The target was a YciI family protein from Rhodococcus.

Target sequence: MPQYLVFYTHPDPHGWRTHLEPHLEWIAEHVESGTILASGPTTTHDENRTAALIISASDRRELDELIATDPFTRHGQVTDLTVIEWDPIFGILRDYSSTGGKDTRSVIVHALRETTI

Starting nanobody, numbered sequentially along the chain: QVQLVESGGGSVQAGGSLRLSCAASGNVFTIVEMGWFRQGPGKEREGVASILIRSGKTYYTDSVKGRFTISQDNAKNTIYLQMNSLKPEDTAMYFCAGLFRQKESKNGYTLKWYWGRGTQVTVSS

Structure prediction before any mutation:
């Protein structure tokens, strides 16, 4: 199952506050289902709030539809959206990686034996 | 580029029915969601109904549930809004809207709403 890094900006503090509760309900639903692996605010020096999520989806089209169901997206509270597919081969999310949760040492040994590393 | 063209608006007596259509053309593979918004006299624009194009999942505002049905014909890249049991408070300009995937960088996308010109629906008492 592919994993995606999702980043975005909230353009309007009033709109953010207005839609925050339904957004948090949406977050809770997808965390409970395992679709959202992580979600939280990011640190910025700008006036606007920013966020990052880690989301499981079968492809970009499924991910796009999931993001479209977010109350923040529906009410224009998401700008500068960036989506990057990634492979968490090391760390606590390695079960969701291409390695299927192989131990760190085995992954290192394999990577060092690749001819095109 | 995608264009959205609405049709099917008009005047009807309360209790009547109308069917709106919205055809998408151009780069339709970037469409994630399509739907209908409306704006009544002196009111803010509000969402009415929408459909996720890939899954077919639908959403409705409470005031139209059970009376309005959104559907799609993917072969024609068209959505429909069947409006039954119309009330005078349904009188509004109805806008087709689409949420499009727009590539912003090598590794990233953004999602942006685009709007049709609107079609007038008038329900007389």

All structures and binding changes described here were computed, and none was observed experimentally.

The first mutant carried isoleucine in place of Leu99 in the nanobody's CDR3, and it underperformed the starting design in silico. Leucine had rested against the target's helical Ala68. The mutant could not be placed reliably, so poor fit of a side chain branched nearer the backbone was only a possible explanation.

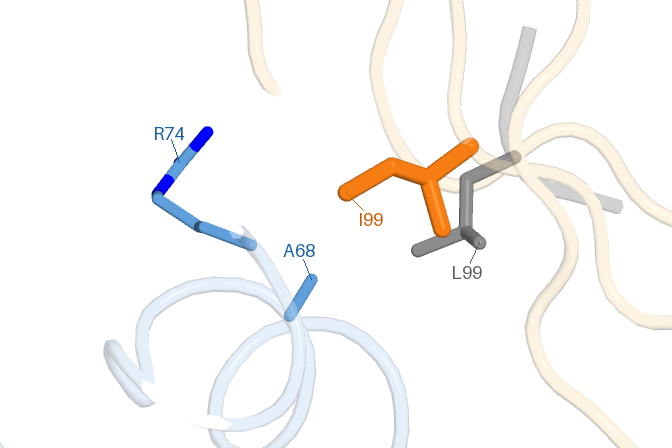
Isoleucine in place of Leu99 near target Ala68 and Arg74, with the old side chain gray, the new one orange and target residues blue. In every panel, a dashed line is a polar contact in that particular model; a bond that most other predictions lack is treated as absent in the text.

With threonine in place of Ser55 in CDR2, predicted affinity decreased. Serine had hydrogen-bonded to target Glu65 through both backbone and side chain. Threonine preserves the hydroxyl, but its extra methyl may have crowded the site, although the binding geometry was too uncertain to tell.

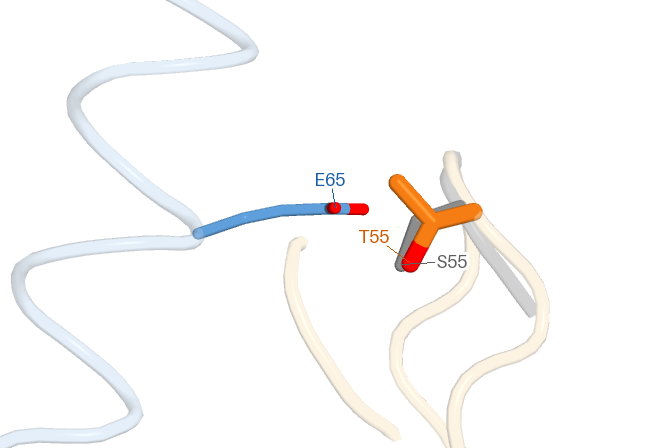
Threonine in place of Ser55, overlaid on the earlier pose beside target Glu65.

Tyrosine in place of Leu111 in CDR3 had a large positive predicted effect. Leucine had touched target Ile67 and Leu81. In a shifted pose, tyrosine lay against Asp64, Ile67 and Thr73 and hydrogen-bonded to Asp64. A ring bearing a hydroxyl seemed well suited to this mixture of nonpolar and acidic surface. This mutant became the baseline.

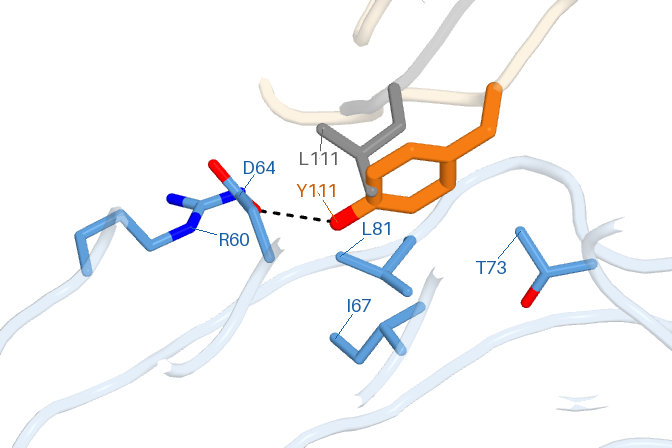
Tyrosine in place of Leu111 among target Asp64, Ile67, Thr73 and Leu81.

The next mutant combined lysine in place of Arg54 in CDR2 with phenylalanines in place of Gly108 and Tyr109 in CDR3. It underperformed the baseline in silico. The pose moved, and the new rings reached target Thr82 and Ile84, and Tyr4, Arg60 and Val83, respectively. Lysine, however, lacked arginine's salt bridge to target Asp59 and backbone hydrogen bond to Glu65, losses that may have outweighed the added packing.

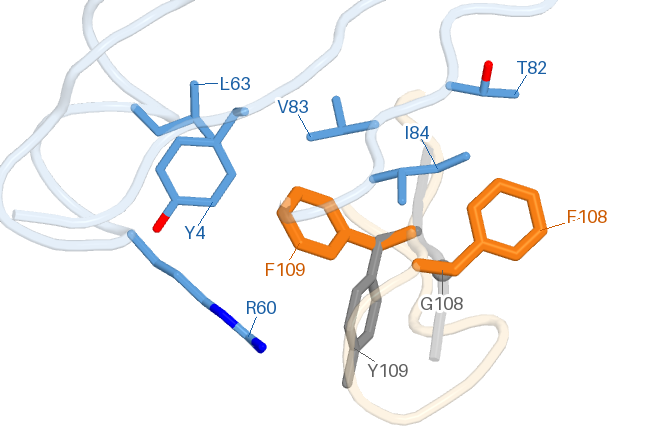
Phenylalanines in place of Gly108 and Tyr109, near target Tyr4, Arg60 and Thr82 to Ile84.

Predicted affinity decreased sharply with lysine in place of Val32 in CDR1 and glutamine in place of Trp113 in CDR3. Valine had contacted target Asp64 and Glu65, while tryptophan had leaned on Arg74 and hydrogen-bonded to its backbone. Lysine might have been expected to suit those acids, but no dependable complex emerged, and neither mutation could be singled out.

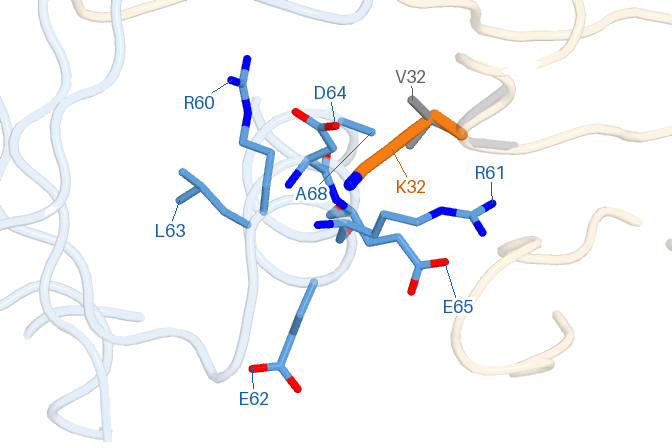
Lysine in place of Val32, overlaid on the earlier pose near target Asp64 and Glu65.

A mutant with valine in place of Gly108 and arginine in place of Trp113 outperformed the baseline in silico. Glycine had only grazed the target, whereas valine met Ile84 on a target strand, a natural nonpolar pairing. Arginine hydrogen-bonded to the backbone of target Thr73, replacing tryptophan's contacts with Arg74. As the pose shifted, the nanobody's framework residues Phe37 and Glu44 reached target His75 and His14. Both mutations entered the baseline, with their separate contributions unknown.

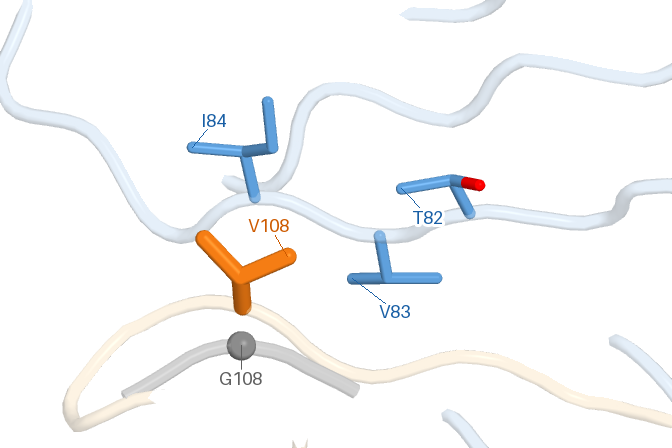
Valine in place of Gly108 beside target Thr82, Val83 and Ile84.

Restoring leucine in place of Tyr111 had a strongly negative predicted effect. Leucine still touched target Ile67 and Leu81, but gave up the hydrogen bond to Asp64, the contact with Val83 and the backbone pairing with Leu81. The framework contacts with the target histidines also disappeared. Tyrosine thus appeared to anchor the wider arrangement by bridging helix and strand.

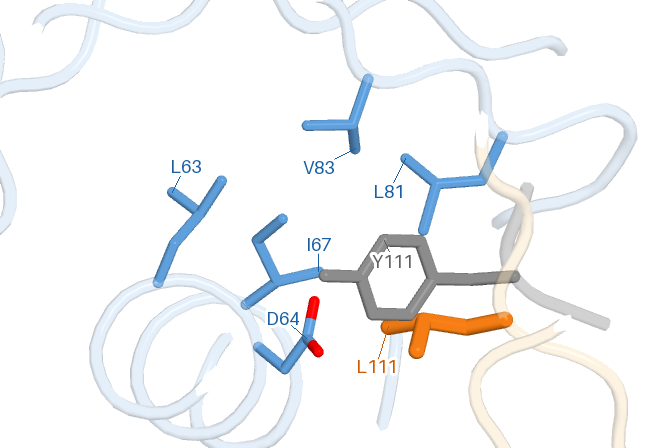
Leucine in place of Tyr111 among target Asp64, Ile67, Leu81 and Val83.

Isoleucine in place of Leu52 in CDR2, together with phenylalanine in place of Leu99, left predicted affinity essentially unchanged. Isoleucine added target Ala68 to the existing Glu65 contact, while phenylalanine exchanged Ala68 for Ile67 and stayed against Thr73. The packing seemed merely to have been redistributed, and the baseline stood.

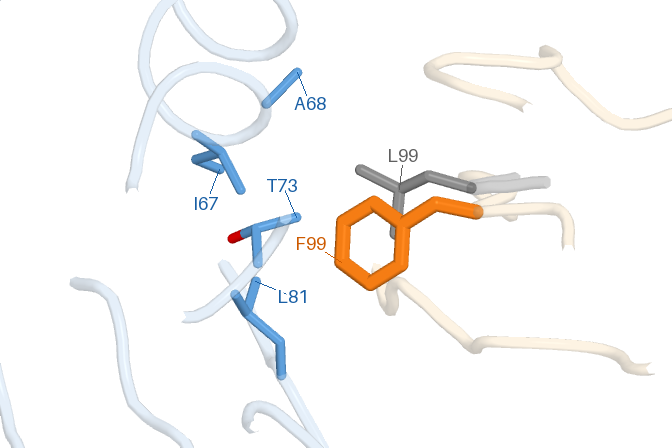
Phenylalanine in place of Leu99 near target Ile67, Ala68 and Thr73.

Isoleucine in place of Leu52 appeared again, now with alanine in place of Arg54 and lysine in place of Asn107 in CDR3. The predicted effect was negative. Alanine removed a positive charge close to target Arg61, lysine kept the backbone pairing with Glu85, and isoleucine again reached Ala68. The nanobody's Ser55 lost its backbone hydrogen bond to Glu65, but that had also happened in the preceding neutral mutant, so the contacts offered no clear explanation.

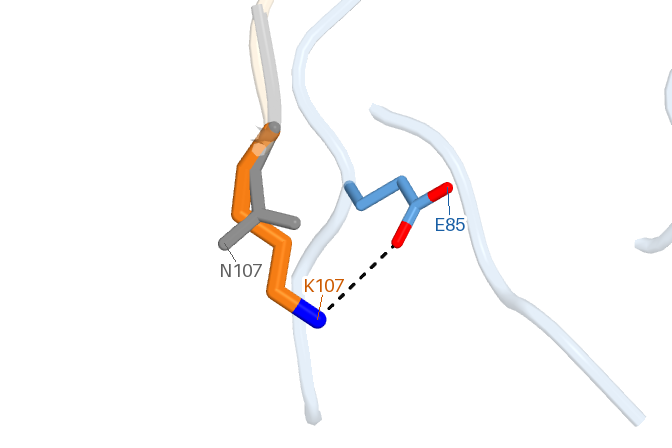
Lysine in place of Asn107 beside target Glu85.

With histidine in place of Ser50 in CDR2, leucine in place of Tyr109 and phenylalanine in place of Tyr111, the nanobody underperformed badly in silico. Serine had scarcely reached target Arg74, but the tyrosines had hydrogen-bonded to Arg60 and Asp64, which neither replacement side chain could do. That was a plausible cause, though the mutant's placement remained unresolved.

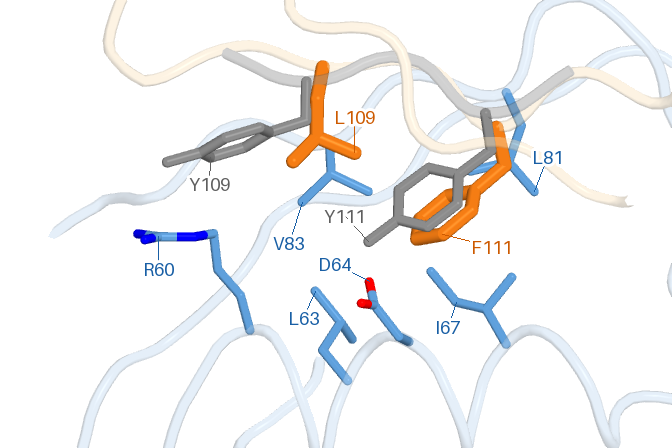
Leucine in place of Tyr109 and phenylalanine in place of Tyr111, overlaid on the earlier pose near target Arg60 and Asp64.

Glutamine in place of Tyr109, on its own, decreased predicted affinity greatly. It retained the hydrogen bond and packing with target Arg60 and the backbone pairing with Val83, so the local contacts did not explain the drop. Elsewhere, links to target His14, Ala68 and Glu85 were lost, suggesting that tyrosine had steadied the interface in a way a flexible side chain could not.

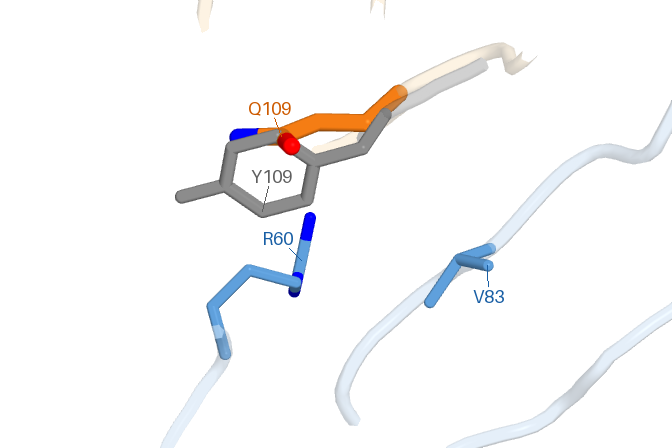
Glutamine in place of Tyr109 beside target Arg60 and Val83.

The predicted effect of aspartate in place of Tyr59 in CDR2, combined with valine in place of Tyr111, was strongly negative, and no trustworthy pose was found. Tyr59 had lain against target Arg74. Aspartate offered that residue an opposite charge but no ring, while valine was presumably too short to fill Tyr111's role.

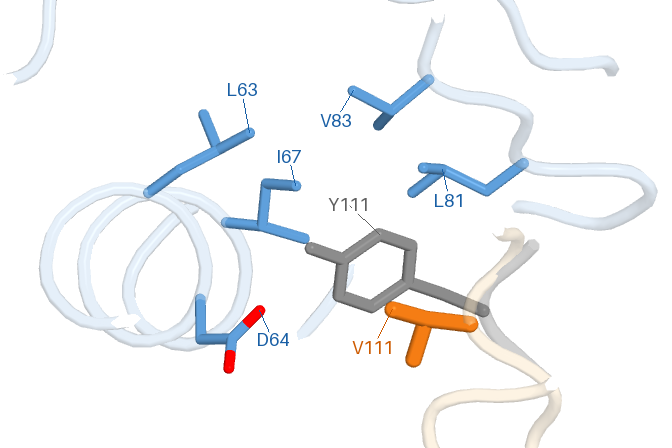
Valine in place of Tyr111, overlaid on the earlier pose near target Asp64, Ile67 and Leu81.

Lysine in place of Tyr109 and glycine in place of Tyr111 produced a steep decrease in predicted affinity. The nanobody docked differently, with lysine hydrogen-bonding to target Glu32 and Tyr96 and glycine only brushing Thr35 and Glu62. Without the two rings, CDR3 apparently no longer held its position along the target strand.

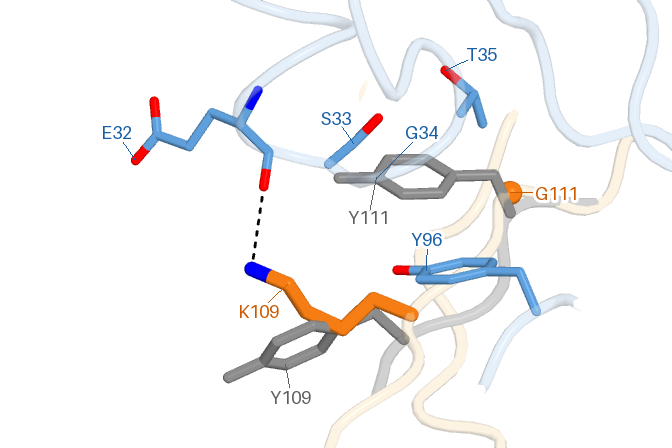
Lysine in place of Tyr109 and glycine in place of Tyr111, with target Glu32, Thr35 and Tyr96.

Next came isoleucine in place of Val32, leucine in place of Glu33 in CDR1 and isoleucine in place of Leu52. Predicted affinity increased. Position 32 stayed against target Asp64. Where glutamate had touched only Ala68, leucine also covered Thr73 and Arg74, and Ile52 extended from Glu65 to Ala68 and Thr69. Nonpolar side chains plausibly suited this helical surface, rich in methyl groups. All three mutations joined the baseline, and none could be credited alone.

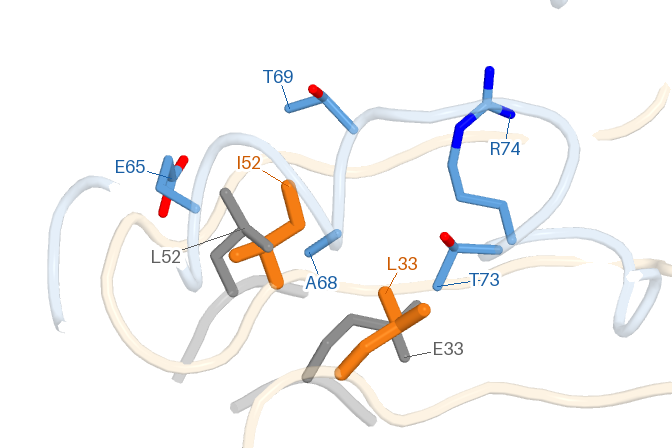
Leucine in place of Glu33 and isoleucine in place of Leu52, against target Glu65, Ala68, Thr69, Thr73 and Arg74.

Tryptophan in place of Phe29 in CDR1 had no appreciable predicted effect. Neither ring made a lasting contact with the target, which probably explained the tolerance. The baseline kept phenylalanine.

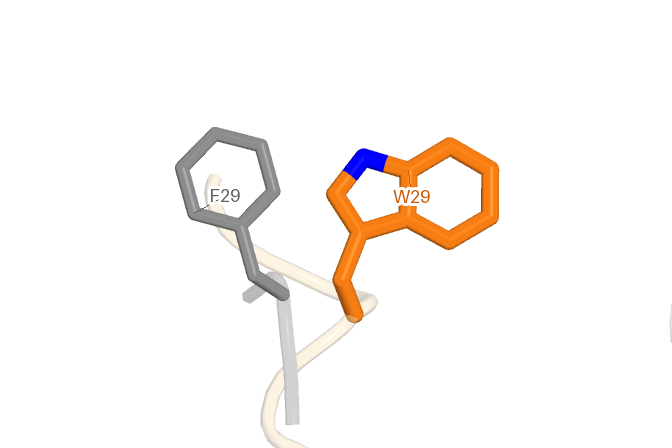
Tryptophan in place of Phe29, with no target residue near enough to draw.

A mutant bearing phenylalanine in place of Leu33, tryptophan in place of Tyr111 and glutamine in place of Arg113 underperformed by a wide margin in silico. The original residues had all engaged the target between Asp64 and Val83. The larger rings may not have fitted, and glutamine had less reach than arginine, but without a credible pose these remained guesses.

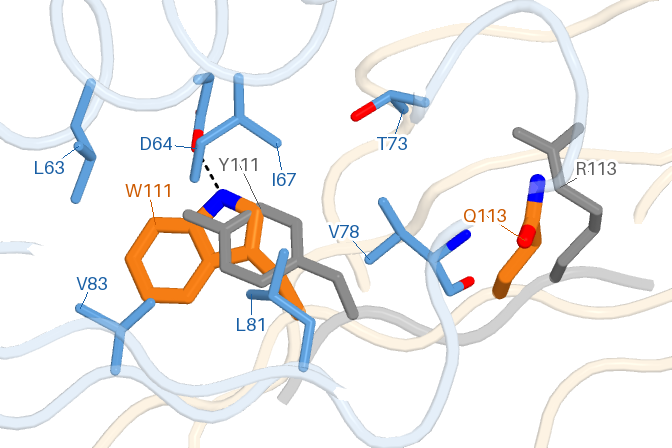
Tryptophan in place of Tyr111 and glutamine in place of Arg113, near target Asp64, Ile67 and Thr73.

Predicted affinity decreased heavily with arginine in place of Leu33 and leucines in place of Tyr59 and Arg113. The new arginine hydrogen-bonded to the backbone of target Ala68 but brought its charge close to Arg74, where repulsion was likely. Leu59 still touched Arg74, while Leu113 kept target Gly76 but lost the hydrogen bond to Thr73.

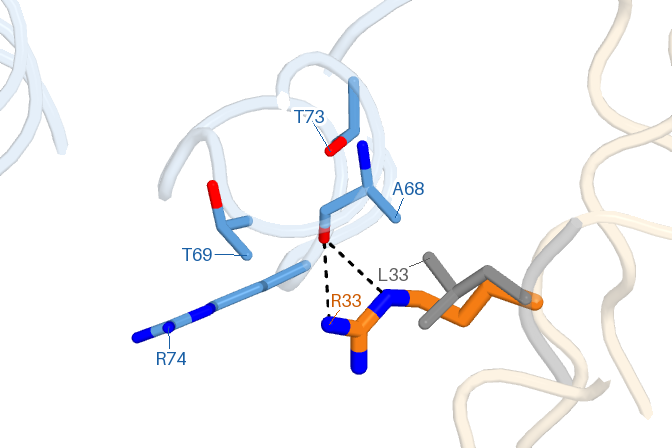
Arginine in place of Leu33 near target Ala68, Thr73 and Arg74.

Tryptophan in place of Ile32 had a large negative predicted effect. It touched more of the target, adding Ile67 and Ala68 to Asp64. However, the nanobody's Leu33 lost target Thr73 and Arg74, and its Ile52 lost Thr69, so the bulky ring seemed to displace its neighbors.

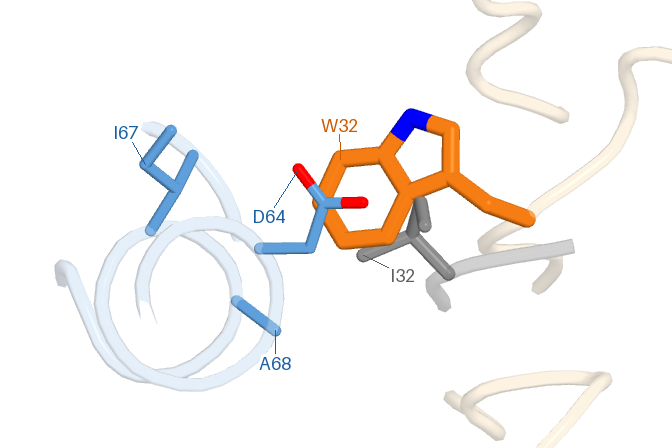
Tryptophan in place of Ile32 against target Asp64, Ile67 and Ala68.

The best design overall carried Ile32, Leu33, Ile52, Val108, Tyr111 and Arg113 as its mutations. It far outperformed the starting nanobody in silico, and its interface was modelled with confidence.

Final sequence: QVQLVESGGGSVQAGGSLRLSCAASGNVFTIILMGWFRQGPGKEREGVASIIIRSGKTYYTDSVKGRFTISQDNAKNTIYLQMNSLKPEDTAMYFCAGLFRQKESKNVYTYKRYWGRGTQVTVSS

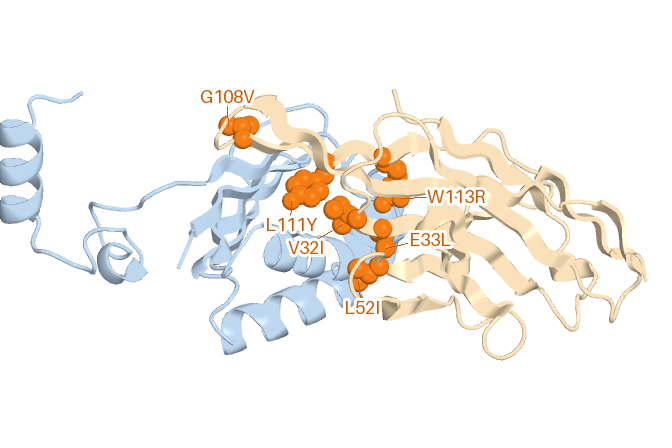
The final complex, with the target pale blue, the nanobody pale orange and the mutated side chains as orange spheres.

Above all, the predictions favored tyrosine at nanobody positions 109 and 111, with side chains hydrogen-bonding to target Arg60 and Asp64 and backbones pairing with Val83 and Leu81. They favored medium-sized aliphatic residues at 32, 33 and 52 against the target's helical surface from Asp64 to Arg74, and serine at 55 beside Glu65. Valine at 108, against target Ile84, and arginine at 113, reaching the Thr73 backbone, were favored as a pair. The changes to avoid, by these predictions, were replacing either tyrosine, putting a bulky ring at 32, moving the branch point of Leu99 and, less certainly, placing a positive charge at 33 next to target Arg74.